Target, cytochrome c oxidase assembly factor 6 homolog: MTLSSRQRRREPGRRRARGQFAGMAAPSMKERQACWGARDEYWKCLDEKAEDASQCEQLRSAFESRCPQQWIKYFDKRRDYLKFKEKFEAGQFQPSKTTAQS

Starting nanobody, numbered sequentially along the chain: DVQLVESGGGSVQAGGSLRLSCAASGRTVSDATMAWFRQAPGKEREFVVAIESELGLTSYADSVKGRFTISVDNAKDTVYLQMNSLKPEDTAVYYCAAFGSNTKTRRPTTYWGLGTQVTVSS

Modelled complex:
Amino acid sequence: MTLSSRQRRREPGRRRARGQFAGMAAPSMKERQACWGARDEYWKCLDEKAEDASQCEQLRSAFESRCPQQWIKYFDKRRDYLKFKEKFEAGQFQPSKTTAQS
Amino acid sequence: DVQLVESGGGSVQAGGSLRLSCAASGRTVSDATMAWFRQAPGKEREFVVAIESELGLTSYADSVKGRFTISVDNAKDTVYLQMNSLKPEDTAVYYCAAFGSNTKTRRPTTYWGLGTQVTVSS
């Protein structure tokens, strides 16, 4: 179990986004930790189920209940970019739909 | 429904420049990762560059670093690829792509344009 990988200082872009929310409905440290934990469990499920979100619905609901809506949108965009980047670094993009051929 | 339309392709001599455009409709460019890919005849489609403008993230293929620059005009929902110092090996059909998840289902979806031809002669 790798709890230390969730430290925010290892994600510089998130620090700048966090600063933009200071002074409004900024979550407490306890609320942030609960949100990040729920995100990590949901992301782990997506990793294990090959991005099939229909198999991760309970964890998605927990993620949505523990995180502010703006953070949910941010994390969804960040995951999309990371998954896309994995594919282009592996050279696995094809013009066909989801059924890829090399 | 998302549509991507590329333009700005053409023929140019080595060392020259071209600027490609990709106009998006049905989804804003700020809501997706936008990218350019290219495919030379008989070869697999390869990655050129990607941008997620809201997160401030860009990634370039090593073969185009320093020569190609991606940019976004969010007001026009248009992505640009400035291609400088063109080489014959840059000859390809260039495709605009949009990658993102459906906002309701979270399913990853990739949309592709029809492509624009770039020909670089030596």

Every structure and effect described here comes from computational prediction rather than measurement.

A50G+L57S, both in the nanobody's CDR2, is predicted to destabilize the complex relative to the start. Both side chains shrink, but neither design is placed reliably on the target, so contacts cannot explain the result.

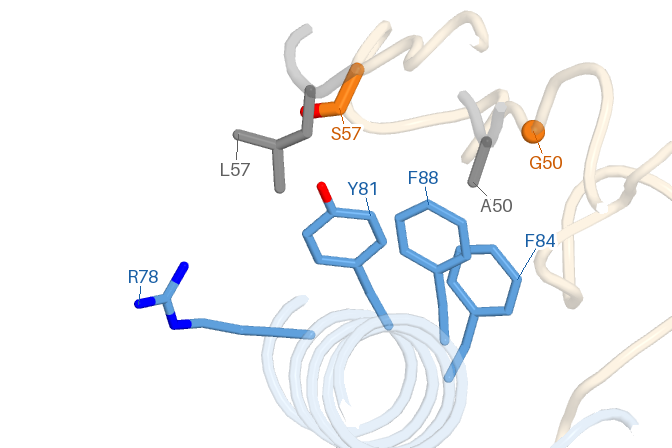
A50G and L57S are shown with target R78, Y81, F84 and F88, with old side chains in gray, new ones in orange and target residues in blue. Throughout, dashed lines are the polar contacts of just the one model drawn; the text goes by what most predictions agree on, which may be fewer bonds.

L57H+R106K is also predicted to destabilize the complex, leaving the start as the running best. CDR2 trades a leucine for a more polar ring and CDR3 keeps its positive charge, but the binding mode remains too uncertain to interpret.

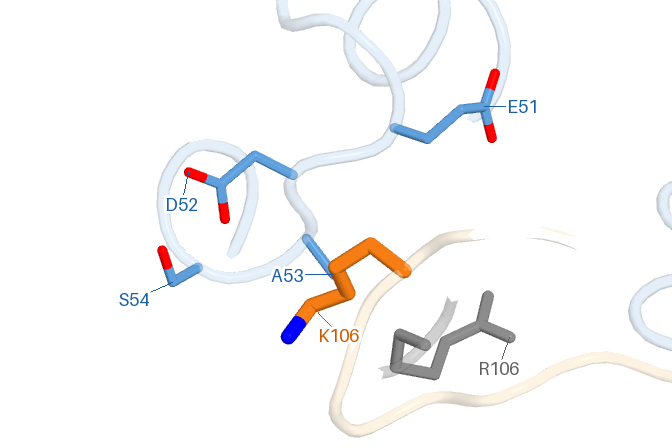
R106K is shown with target E51, D52, A53 and S54, with the old binder overlaid on the new pose.

With T103P+R107A in CDR3, the prediction is a more stable complex, and this design becomes the running best. The nanobody now takes a defined pose, although neither new residue touches the target consistently. Proline restricts the backbone and alanine removes a long, charged side chain, so the benefit may come through the loop's shape.

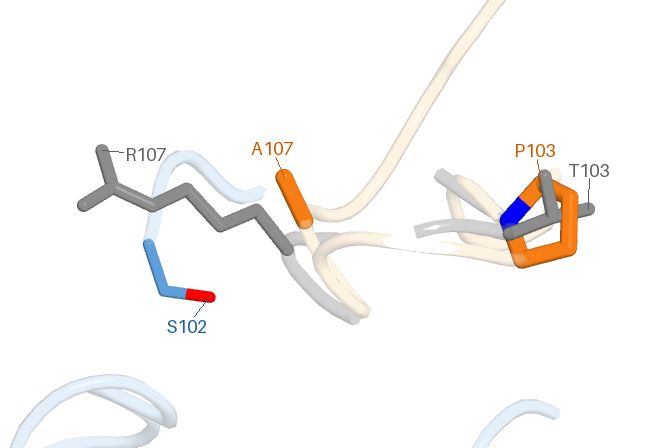
T103P and R107A are shown with target S102.

T33V+P108L is predicted to stabilize the complex greatly, and both mutations are carried forward. In CDR1, T33 lies against target Y81 and F84; valine keeps both and adds target D80. In CDR3, P108 only grazes target T99, whereas leucine rests against target E51 and K83. The nanobody repositions, bringing its A35, F37 and E52 against target F84, F88 and K77, respectively. Replacing a hydroxyl with a methyl plausibly suits the aromatic surface, and leucine offers more nonpolar reach than proline, but their contributions cannot be separated.

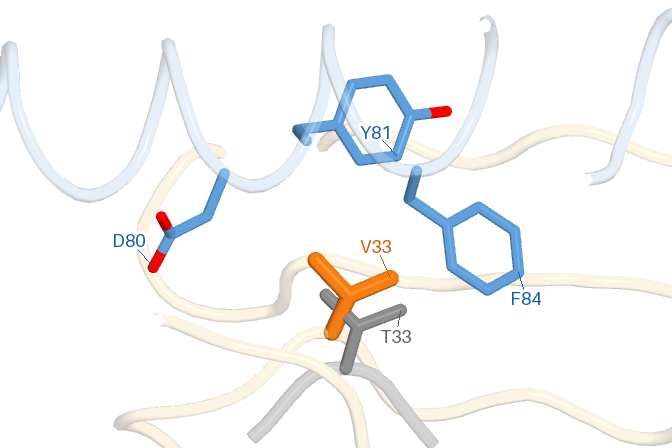
T33V is shown with target D80, Y81 and F84.

A50L+L55Y+S59R brings a large predicted destabilization of the complex. In the running best, A50 sits against target F84, L55 lies along target Y74, K77 and R78, and S59 hydrogen bonds to target E89. With all three enlarged, no reliable pose remains, perhaps because CDR2 no longer fits against the target helix.

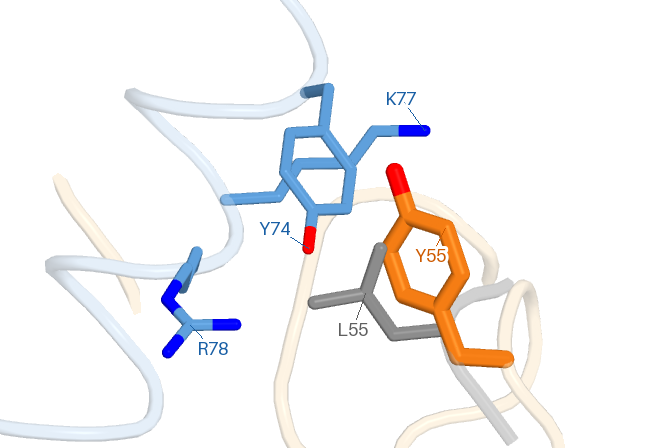
L55Y is shown with target Y74, K77 and R78.

S101K+L108D strongly destabilizes the modelled complex. Binder S101 hydrogen bonds to target D80 through both side chain and backbone, while lysine merely rests against it despite the complementary charge. Aspartate at 108 gives up the leucine's packing for a salt bridge to target K87 and a backbone hydrogen bond to target S96. The pose moves, and binder E52 replaces D31 as the salt-bridge partner of target K77. The new polar contacts apparently do not repay what is lost.

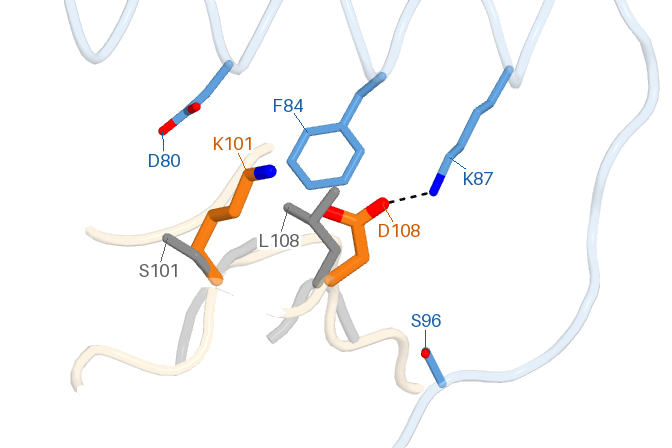
S101K and L108D are shown with target D80, F84, K87 and S96, with the old binder overlaid on the new pose.

For V33T+G100L+L108P, the complex is predicted to be much less stable. Threonine keeps target Y81 and F84 but loses D80, and neither L100 nor P108 holds a contact. As the nanobody shifts, its A35 and F37 leave target F84. This supports the value of V33 and L108 together, though G100L may share the blame.

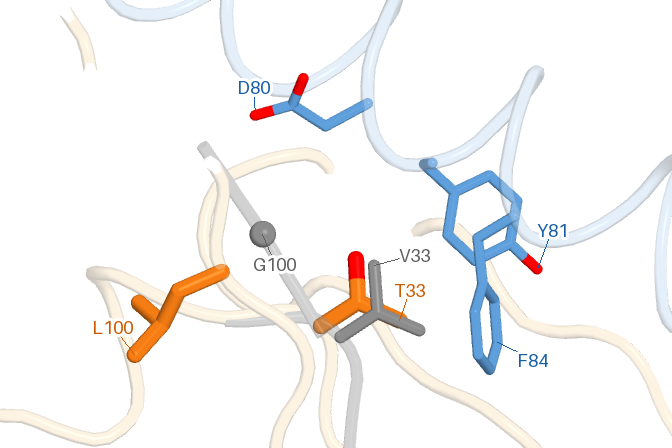
V33T and G100L are shown with target D80, Y81 and F84.

S59F+R106K is predicted to destabilize the complex sharply. Phenylalanine cannot make the serine's hydrogen bond to target E89. Binder R106 touches target A53 and the like-charged R60 and forms a salt bridge with target D76; lysine keeps the charge but lacks the broad guanidinium group. Either loss could matter, and the new pose is too uncertain to tell.

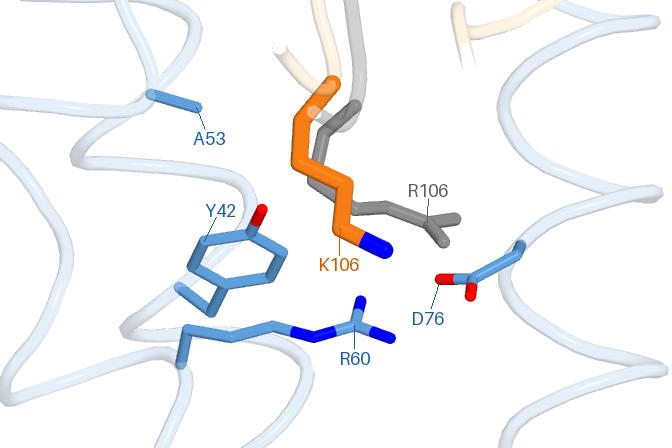
R106K is shown with target Y42, A53, R60 and D76.

Introducing T28P+T110P greatly destabilizes the predicted complex. Binder position 28 has no persistent contact before or after, while proline at 110 loses the threonine's light touch on target K87 and F88. The pose changes, pulling binder F99 off target D80 and K83 and breaking the salt bridge from D31 to target K77. A backbone constraint at the end of CDR3 may be disturbing the rest of the loop.

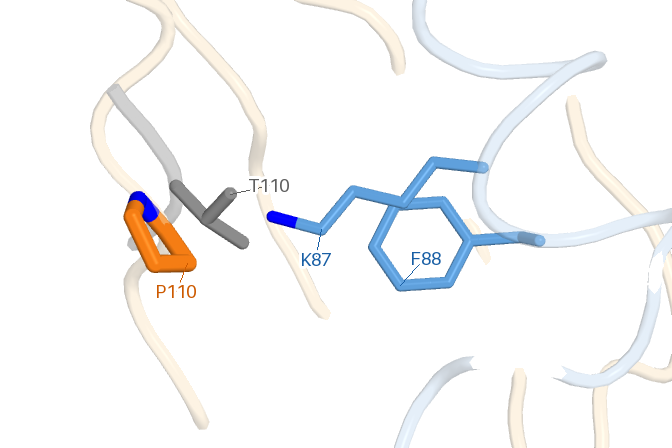
T110P is shown with target K87 and F88.

L55F+S101I is predicted to destabilize the complex substantially. Phenylalanine at 55 keeps the leucine's contacts with target Y74 and K77 but exchanges R78 for K73. Isoleucine at 101 lies against target D80 and F84 without either of the serine's hydrogen bonds to D80. The nanobody moves, bringing its V33, F47 and A50 onto target F88, while its A35 and F37 leave target F84 and D31 loses the salt bridge to target K77. The extra nonpolar surface seems a poor substitute for hydrogen bonding to the carboxylate of target D80, though L55F may contribute too.

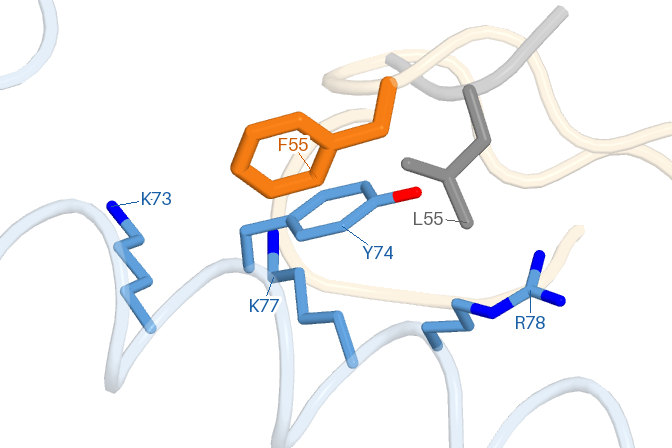
L55F is shown with target K73, Y74, K77 and R78.

F99W+S101D+Y111R brings a large loss of predicted stability. In the running best, F99 nestles among target D80, K83, F84 and F88, S101 hydrogen bonds to target D80, and Y111 touches target Q101. The mutant has no dependable placement. Tryptophan may be too bulky, and aspartate would face another negative charge at target D80, but neither is tested alone.

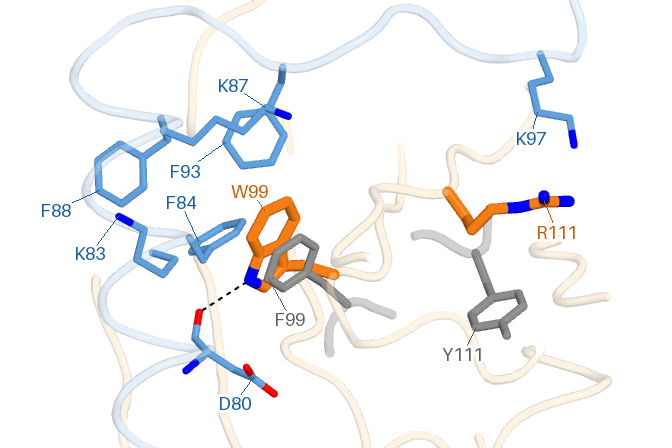
F99W and Y111R are shown with target D80, K83, F84, K87, F88, F93 and K97.

D31I+L55P+F99V is predicted to leave the complex far less stable, with no well-defined pose. Isoleucine cannot form the salt bridge to target K77, proline would offer less surface to target Y74, K77 and R78, and valine probably cannot span the patch that the phenylalanine covers.

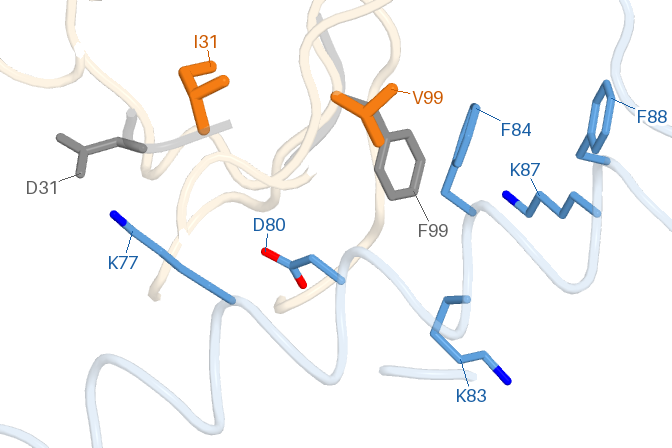
D31I and F99V are shown with target K77, D80, K83, F84, K87 and F88.

T28P+G100Y+N102S is predicted to stabilize the complex and becomes the running best. Binder G100 only brushes target D80, and none of the new residues makes a lasting contact. The pose adjusts: binder F47 gains target F88, F37 leaves target F84 and F88, and S59 switches its hydrogen bonding from target E89 to Y81. Similar shifts appear in destabilized designs, so the contacts do not explain the gain. The tolerance of T28P here suggests that T110P was the costlier proline earlier.

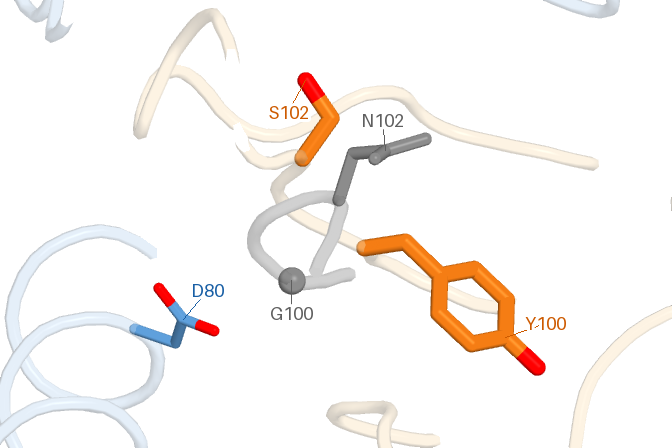
G100Y and N102S are shown with target D80.

On this background, V33T+T109I strongly destabilizes the modelled complex. V33 lies against target Y81 and F84, T109 has no regular partner, and the mutant cannot be placed with confidence. A hydroxyl beside those rings may be unfavorable, though an indirect effect of T109I is also possible.

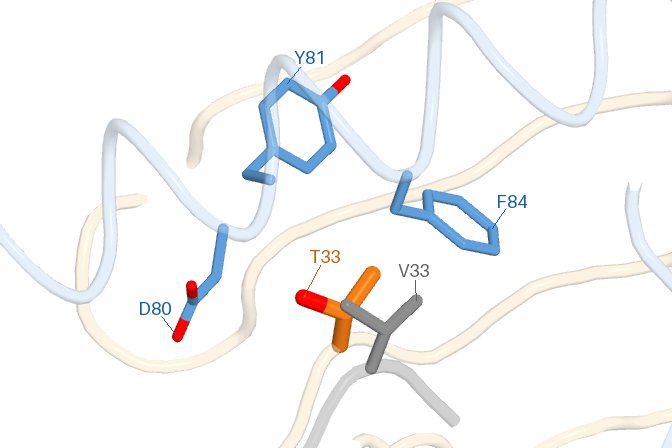
V33T is shown with target D80, Y81 and F84.

I51F+P103A lowers the predicted stability of the complex. Phenylalanine loses the isoleucine's marginal contact with target Y81, while alanine skims target A53 just as proline does. These small differences explain little, and the cost may lie in the nanobody's own packing or loop stiffness.

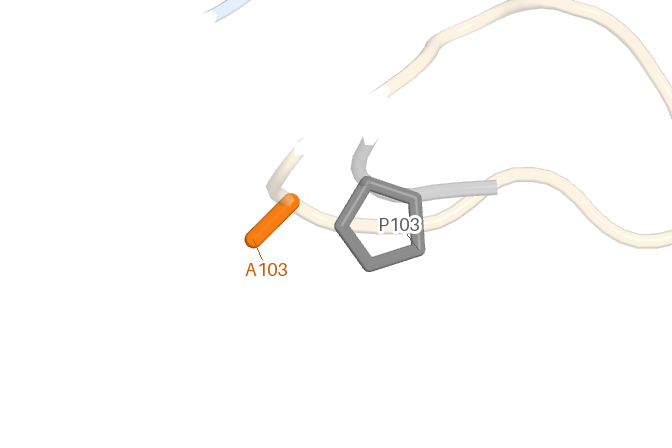
P103A is shown, with no target residue near enough to draw.

With E52K+A107F, the predicted destabilization is large. Binder E52 lies against target K77 and Y81, and A107 against target E51; after mutation the pose is unresolved. Lysine may be repelled by target K77, and phenylalanine may crowd the target loop around E51.

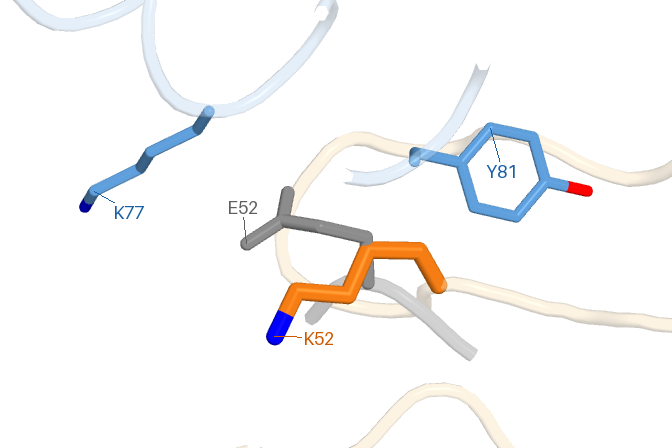
E52K is shown with target K77 and Y81.

S30A+L55Y+L57F is predicted to destabilize the complex severely. Alanine preserves the backbone hydrogen bond to target K77. Tyrosine at 55 keeps target Y74 and K77 but loses R78, while phenylalanine at 57 extends from target Y81 to Y74 and R78. Elsewhere, binder A35 leaves target F84, and binder K104 and T105 lose their hydrogen bonds to target A53 and E51. Added bulk in CDR2 may come at the expense of the fit of CDR3.

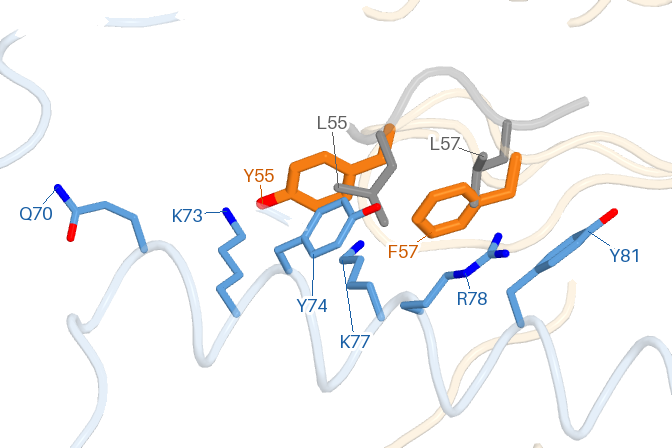
L55Y and L57F are shown with target Q70, K73, Y74, K77, R78 and Y81.

The best design overall carries T28P+T33V+G100Y+N102S+T103P+R107A+P108L. It is predicted to form a far more stable complex than the start, with moderate confidence in the interface.

Final nanobody: DVQLVESGGGSVQAGGSLRLSCAASGRPVSDAVMAWFRQAPGKEREFVVAIESELGLTSYADSVKGRFTISVDNAKDTVYLQMNSLKPEDTAVYYCAAFYSSPKTRALTTYWGLGTQVTVSS

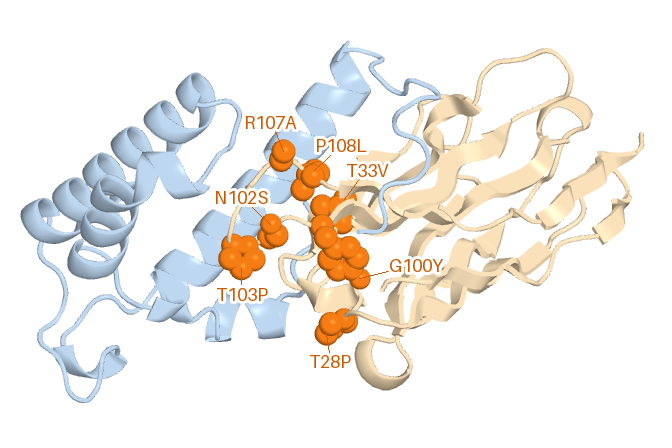
The whole final complex is shown with the target in pale blue, the binder in pale orange and side chains that differ from the start as orange spheres.

The predictions favor a nonpolar binder surface over target Y81, F84 and F88, supplied by V33, A35, F47, A50, L57, F99 and L108, with L55 along target Y74, K77 and R78. Around it they favor small hydrogen-bonding side chains, S59 for target Y81 and S101 for target D80, and an acidic E52 beside target K77. Binder K104, T105 and R106 hydrogen bond to the target backbone at E51 and A53, and the arginine also forms a salt bridge with target D80.

The predictions disfavor designs with bulkier CDR2 side chains, a replacement for L55, F99, S101 or L108, threonine at 33, lysine at 52 or 106, or proline at 110. Each of these was tried only in combination, so the warnings are firmest where they recur, as at binder positions 55 and 101.